Substitutions in a minibinder against a bacterial CheW-like domain-containing protein

The binder covered a largely nonpolar surface of a bacterial CheW-like domain-containing protein, formed by strands, helices and loops that also carried charged side chains. All structures and binding outcomes here were computed, and experiments might show otherwise.

Target sequence: MEFVLFIVGSIHFGIKLEDVIEIFDAPQMIGHRFLFRDNDLDVVYLSALFGIEDDFGQPQGDSISGRIATTEKKNIIVSRINGVEKAVVVDNVSEIKRIEPSQIKKLPELIQSLVRAKCFWGAVKEGDRLRLLVDMNGLE

Starting binder, 83 residues: MLKELYKKNPKNKEEAKKLLKEIKKKVKEEDKEFYEELIKIVDEGDDEETLEKLLKKIKDFMKKKKRKNMIRLIVAVLLVYIP

Here is the predicted structure of the unmutated complex.
Amino acid sequence: MEFVLFIVGSIHFGIKLEDVIEIFDAPQMIGHRFLFRDNDLDVVYLSALFGIEDDFGQPQGDSISGRIATTEKKNIIVSRINGVEKAVVVDNVSEIKRIEPSQIKKLPELIQSLVRAKCFWGAVKEGDRLRLLVDMNGLE
Amino acid sequence: MLKELYKKNPKNKEEAKKLLKEIKKKVKEEDKEFYEELIKIVDEGDDEETLEKLLKKIKDFMKKKKRKNMIRLIVAVLLVYIP
């Protein structure tokens, strides 16, 4: 099974390639809408949705607009989310990689109770690191 | 069973501590003590009681801060817990 591997806030994620329509390099700042094939798509910042920027509570930059404080290059993943195309902003798309089902570990129920979003359905051990597998339809 | 996997994977313990220390460096001063406590629990503990202590402290902290997702912290716990 092939996955698009990406990073948000130094956390490693993966989504199924079949859920990805297209991937773009994005400017450091984009608006609330993204033009794709004559359609204005809603923009979703995974860092905000996952509360990753809130994990740190940045000492000098705690504002909700904190996503603007980073100068790092970003990528946009255009994906269909519950029947609606959206532009999903991530920090970096790393690669496309085949991952065998036997490599995927289920998330324990107790751990899932700590995460309100039901989008994380598995994890893959990559050496000493862990990659979380995301179902884009569970982002709600 | 999960205790046995945790004990058999000392690298997971060290990687979990490393991630918690990275988080601690970047958080507000008022939150650093929480992460220091988690690091101590991971460092000293070696069983399912340790995991329960971690999860309870994390849950209480999330309620106190009105946080609903703390993905980096969840990854650290998963590293301790997943073989």

The starting design met this surface mainly through helices 4 and 5. Each candidate carried substitutions in the binder and was compared with the current lead, initially the starting design.

Candidate 1. At first pass, K59->E, V77->N and L78->F together seemed to hurt predicted binding. Binder K59 (helix 4) had rested on target L114, while V77 and L78 (helix 5) had shared target I111, with L78 also reaching target L107 and L130. The candidate could not be placed reliably, and no single substitution could be blamed.

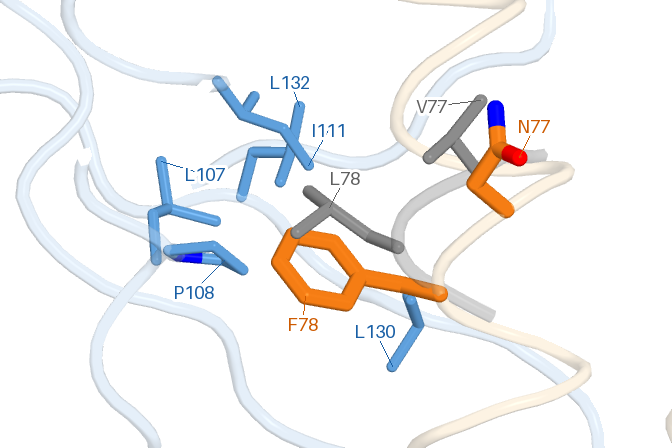
L78->F and V77->N near target L107, I111 and L130, with old side chains gray, new ones orange and target residues blue. Each close-up shows one of several predicted models, with close polar atoms joined by dashes; the description keeps to bonds found in a majority of the models.

Candidate 2. The modelled complex suggested that R67->K, V75->Y and P83->N tightened binding, and all three were carried forward. In helix 5, tyrosine kept valine's contacts with target L130 and L132, added target I11 and hydrogen-bonded to the L130 backbone. Binder K67 gave up arginine's salt bridge to target D55, and position 83 still only grazed target K105. Elsewhere, binder K59 gained a hydrogen bond to target S113.

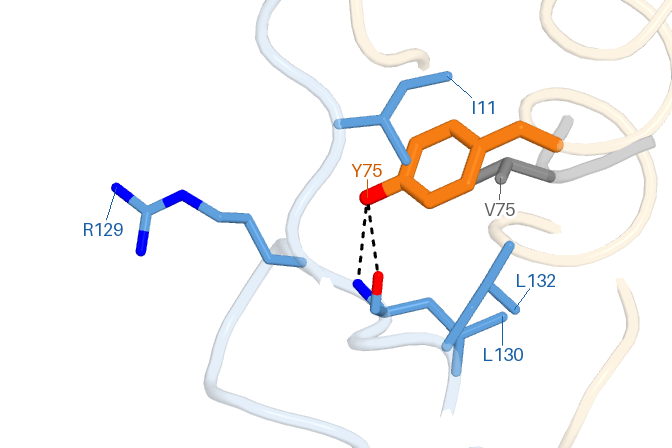
V75->Y beside target I11, L130 and L132.

Candidate 3. The L73->F variant was compared with the current lead, and its predicted binding was judged far worse. In helix 5, L73 had only brushed target D55, yet phenylalanine left no dependable model of the complex. That faint contact did not explain the loss.

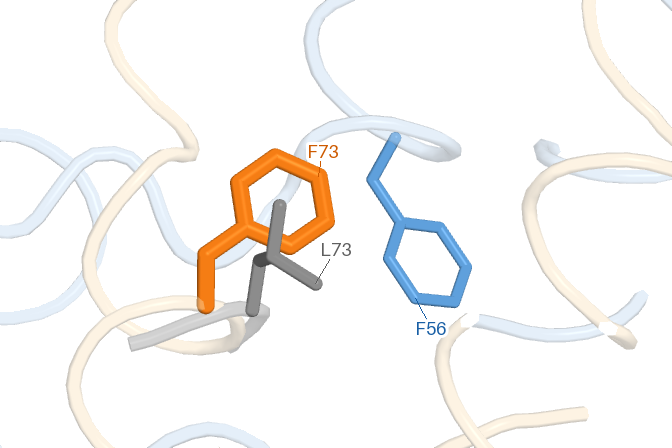
L73->F near target F56.

Candidate 4. The K56->V variant was, as modelled, a weaker binder. Lysine had skimmed target L110, and valine made no lasting contact. Binder L51 lost target P108 and binder K59 lost its bond to target S113. Valine is a poor helix former and may have disturbed helix 4.

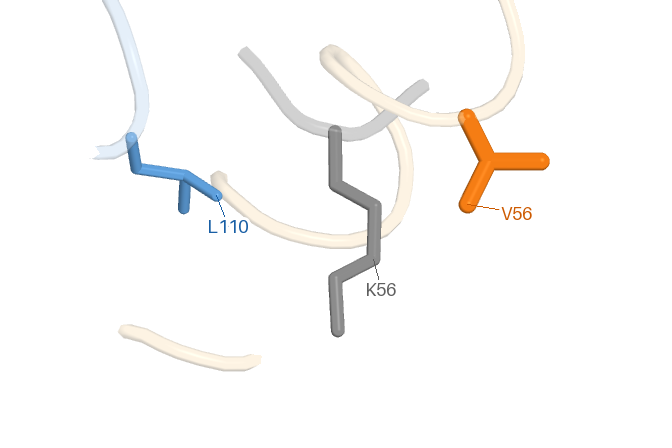
K56->V near target L110.

Candidate 5. With Y75->V, predicted binding was poorer. Valine touched target I11 and L132 but lost both the packing against target L130 and the hydrogen bond to its backbone. This reversal isolated tyrosine as a contributor to the earlier gain, probably because it combined reach with hydrogen bonding.

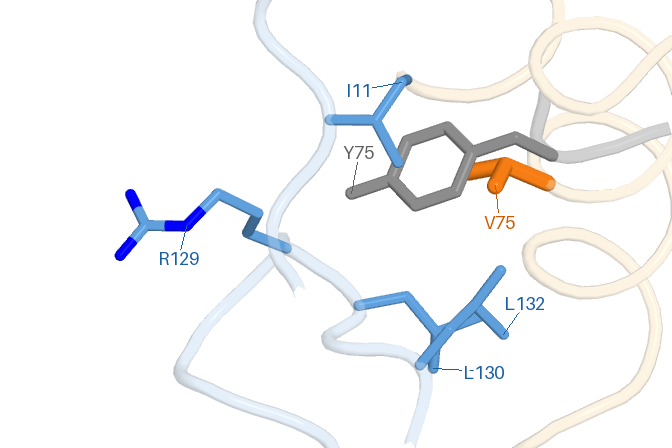
Y75->V beside target I11, L130 and L132.

Candidate 6. The variant with L55->F, K68->E and L78->Q was expected to bind far less avidly than the current lead. Binder L55 (helix 4) had covered target P108, L110 and I111, binder L78 had met target L107 and I111, and loop residue K68 had been peripheral. No trustworthy arrangement emerged. Burying polar glutamine among these nonpolar groups could have been one cost.

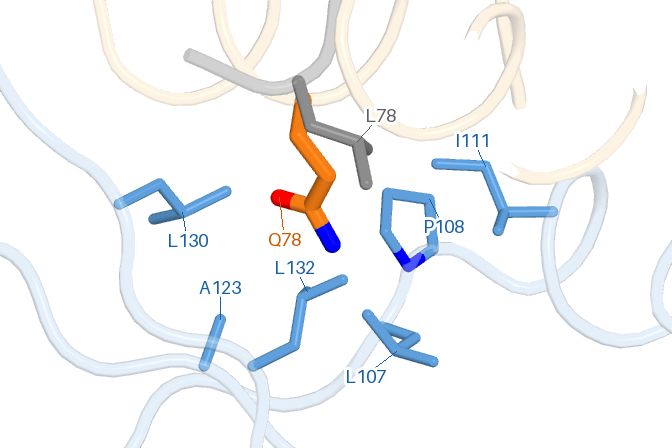
L78->Q among target L107, I111 and L130.

Candidate 7. Taken alone, L55->F seemed to hurt predicted binding. The ring kept target L110 and reached L114 but lost P108 and I111, while binder K59 lost its bond to target S113. A flat, rigid ring apparently fitted this helical patch less well than leucine.

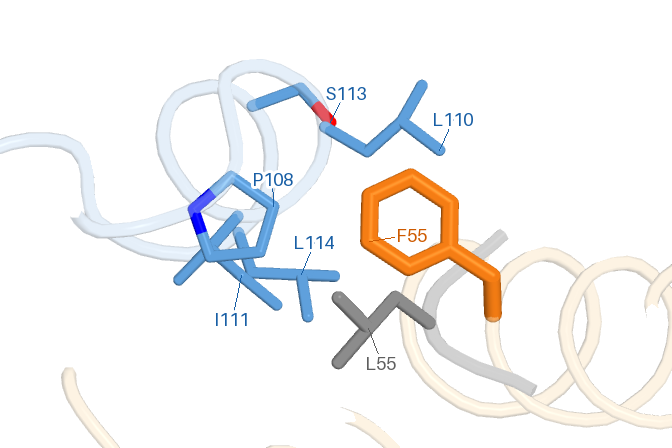
L55->F against target P108, L110, I111 and L114.

Candidate 8. Modelling suggested that M62->Q, M70->H and R72->T greatly loosened binding. Both methionines had been marginal to the interface, whereas binder R72 (helix 5) had hydrogen-bonded to target G9, S10 and D55 and lain against target F56. Threonine was probably too short to replace it, but the complex was too uncertain to show this, and the effects were not separated.

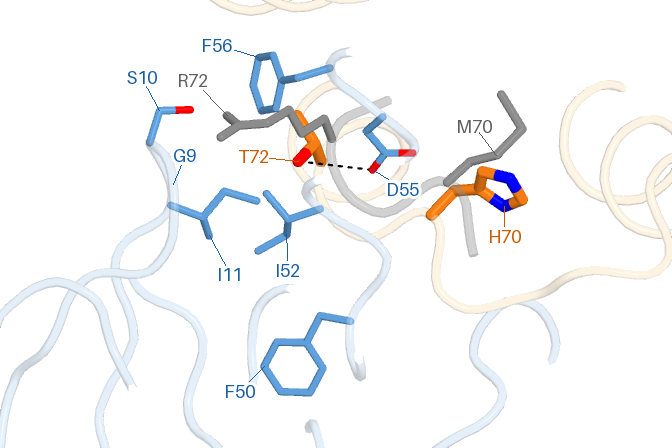
R72->T and M70->H near target G9, S10, D55 and F56.

Candidate 9. The I71->F variant was set against the current lead, and its predicted binding was judged better. Isoleucine, in helix 5, had touched target I11, F50, I52 and F120. Phenylalanine kept these and added target F13, V115 and L132, apparently filling an aromatic-rich pocket more completely. It was carried forward.

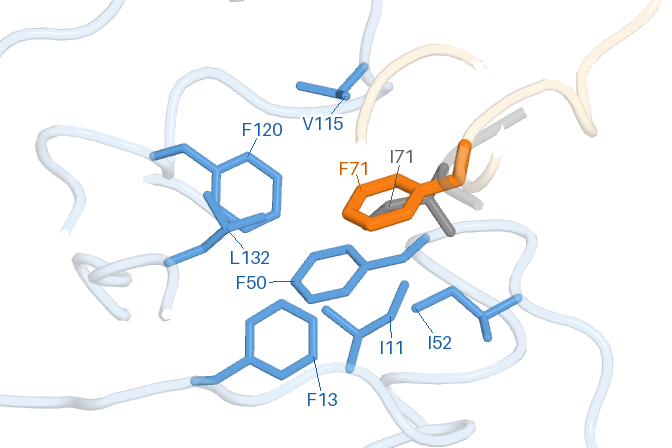
I71->F among target I11, F13, F50, F120 and L132.

Candidate 10. The F71->L variant appeared in the model to be a weaker binder. Leucine retained target I11, F13, F50 and F120 but lost I52, V115 and L132. Like isoleucine, it was suitably nonpolar but seemingly too small for the pocket.

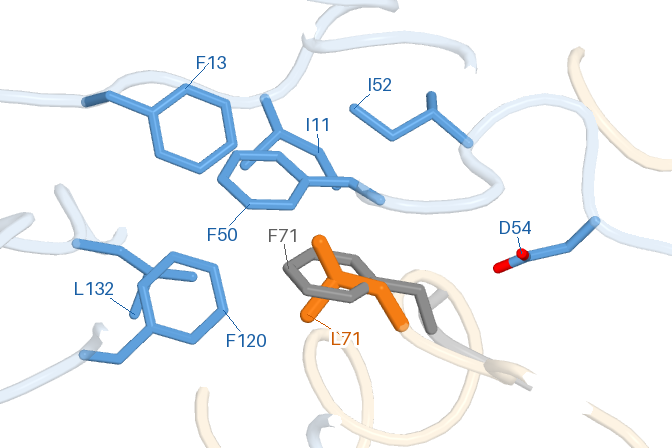
F71->L among target F13, F50, I52, F120 and L132.

Candidate 11. Once L55->Y was made, binding was predicted to be much poorer. Like phenylalanine, tyrosine held target L110 and L114 but lost P108 and I111, and binder K59 again parted from target S113. Both results suggested that rings suited this position poorly, and the hydroxyl may have added a burial cost.

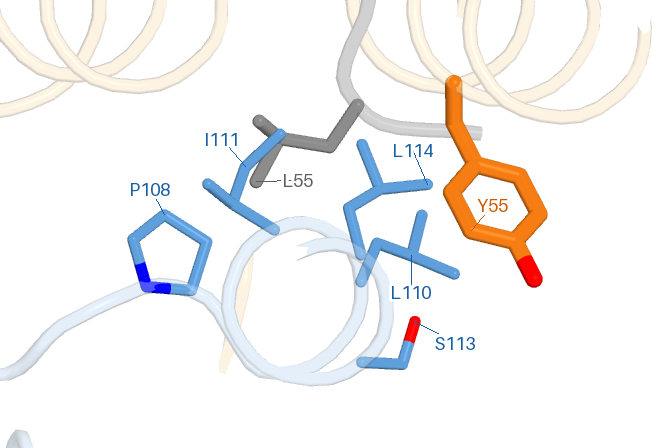
L55->Y against target P108, L110, I111 and L114.

Candidate 12. The K11->Y variant was predicted to bind much less avidly than the current lead. This binder loop lysine had formed a salt bridge with target D128. Tyrosine still touched D128 but could not pair with its charge, a plausible reason for the decline. Binder N83 also lost a backbone hydrogen bond to target K105.

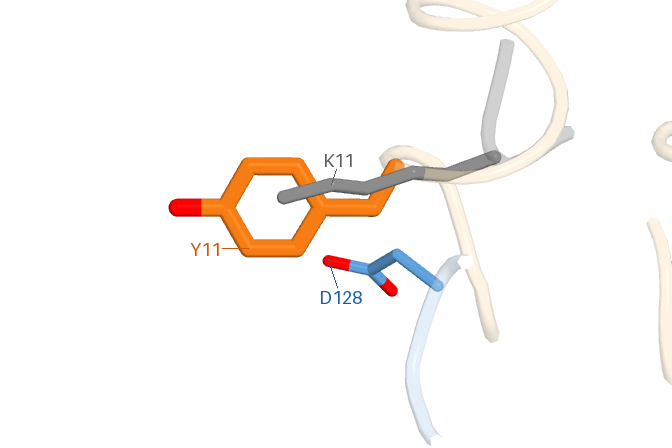
K11->Y beside target D128.

Candidate 13. On assessment, N69->S seemed to help predicted binding, and it was carried forward. In the loop before helix 5, asparagine had scarcely reached target G51, whereas serine hydrogen-bonded to the backbone of target F50. The shorter side chain presumably placed a polar group at a better distance.

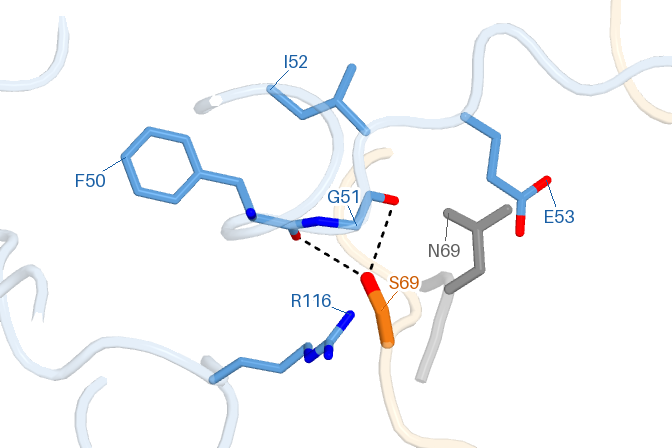
N69->S near target F50, G51 and I52.

Candidate 14. The modelled complex indicated that K3->R, L55->V and K56->R markedly loosened binding. In helix 1, arginine lost the salt bridge that K3 had made with target D55. Binder V55 kept target L110 and L114 but fell short of P108 and I111, and binder R56 found no stable partner. Either loss could have contributed.

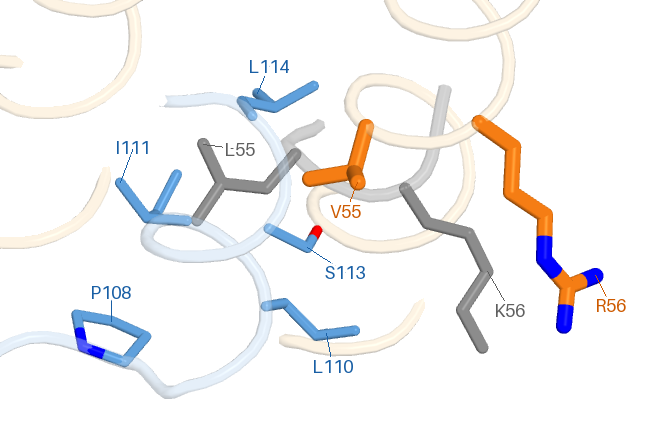
L55->V and K56->R near target P108, L110, I111 and L114.

Candidate 15. The variant with K24->A, K26->E and V77->I was weighed against the current lead, and its predicted binding was judged about equivalent. Neither the helix 2 positions nor position 77 held a persistent target contact before or after, which probably explained the tolerance. The current lead was retained.

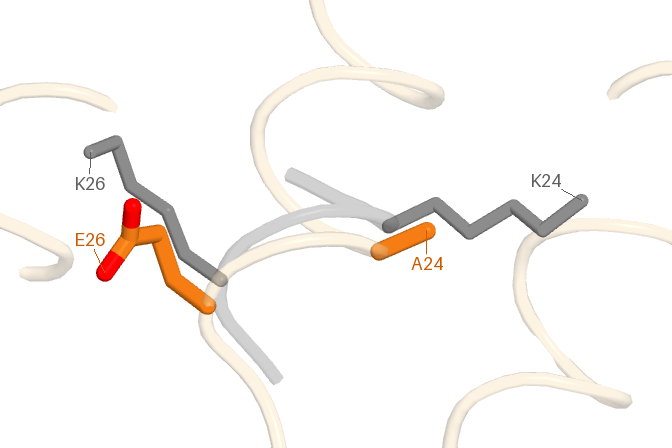
K24->A and K26->E, with no target residue close enough to be drawn.

Candidate 16. The F71->M variant was, as modelled, a far weaker binder. Methionine kept target I11, F50, I52 and F120 but lost F13 and L132, and a new backbone hydrogen bond to target D55 evidently did not compensate. A flexible chain seemed a poor replacement for the broad ring. Binder L79 and I82 also lost backbone bonds to target K125.

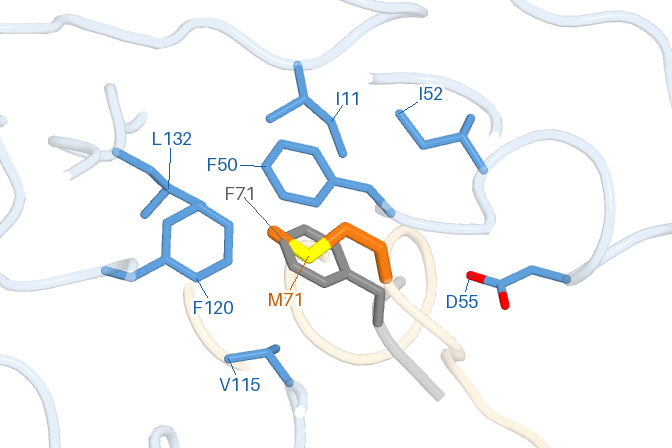
F71->M among target I11, F50, I52, F120 and L132.

Candidate 17. When L51->Y, L55->V and R72->K were combined, expected binding was much poorer. Both helix 4 leucines had contacted target P108, and binder R72 had bonded to the target G9 backbone. Lysine preserves arginine's charge but not its forked hydrogen-bonding group. With no credible placement, the cause remained unresolved.

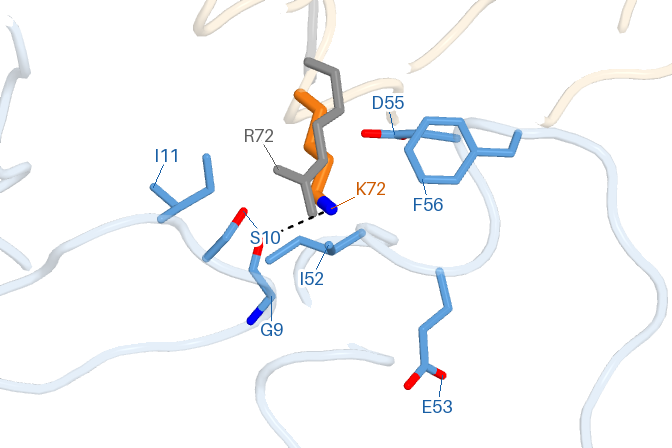
R72->K near target G9, S10, I11 and D55.

Candidate 18. The L78->I variant was predicted to bind far less avidly than the current lead. Isoleucine kept target L107 and I111 and even added L130, although binder I82 lost its backbone bond to target K125. These contacts hardly explained so large a drop. Branching close to the backbone may have strained helix 5.

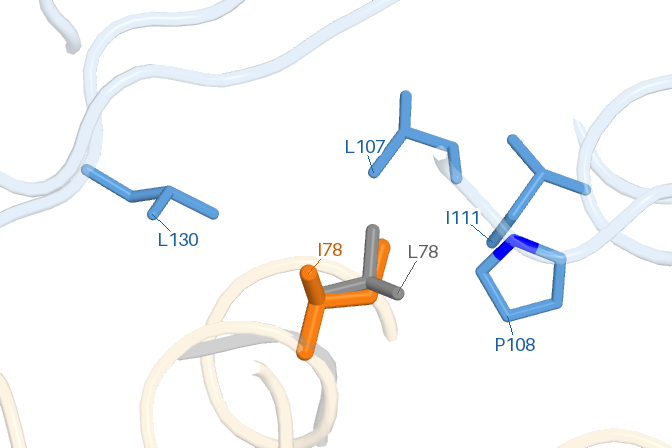
L78->I among target L107, I111 and L130.

Candidate 19. Together, K59->A, K67->R and L79->F seemed to hurt predicted binding. Binder A59 kept target L114 but lost the hydrogen bond to target S113. Binder R67 gained a bond to the target D54 backbone, and F79 (helix 5) added target D128 to leucine's contacts, while binder K11 lost D128. The individual effects could not be separated.

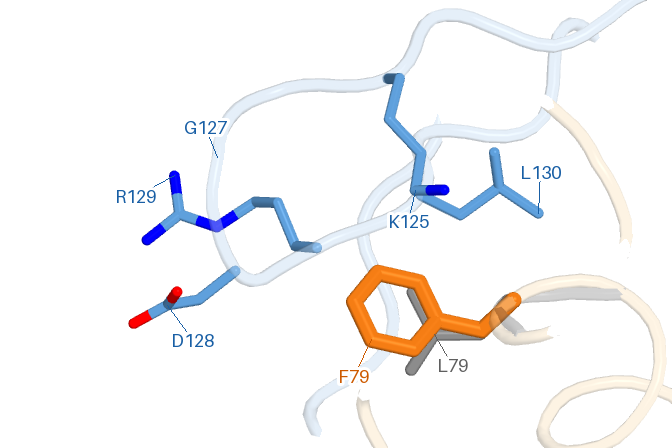
L79->F beside target K125, D128, R129 and L130.

The best design overall was candidate 13, which carried R67->K, N69->S, I71->F, V75->Y and P83->N. Its interface was modelled with confidence, and its predicted binding was far better than that of the starting design.

Final binder sequence: MLKELYKKNPKNKEEAKKLLKEIKKKVKEEDKEFYEELIKIVDEGDDEETLEKLLKKIKDFMKKKKKKSMFRLIYAVLLVYIN

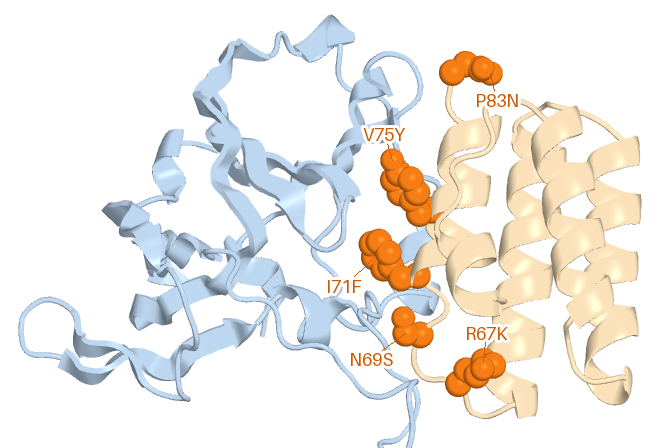
The final complex, with the target pale blue, the binder pale orange and side chains that differ from the start as orange spheres.

The predictions favored a closely fitted nonpolar core. At binder position 71, phenylalanine outperformed isoleucine, leucine and methionine in the pocket lined by target I11, F13, F50, I52, F120 and L132. They favored tyrosine at 75, against target L130 and its backbone, leucine at 55, over target P108, L110, I111 and L114, and leucine at 78, against target L107 and I111.

Around that core, they favored serine at binder position 69 for the target F50 backbone and lysine at 11 near target D128. Binder K3, K59 and R72 made polar contacts with target D55, S113 and G9, respectively, and L79 lay along target K125, R129 and L130, but these were changed only in combinations, so the case for keeping them was less direct. The predictions disfavored aromatic rings at binder positions 55 and 73, tyrosine at 11, valine at 56 and isoleucine at 78, even where the new side chain kept or added contacts.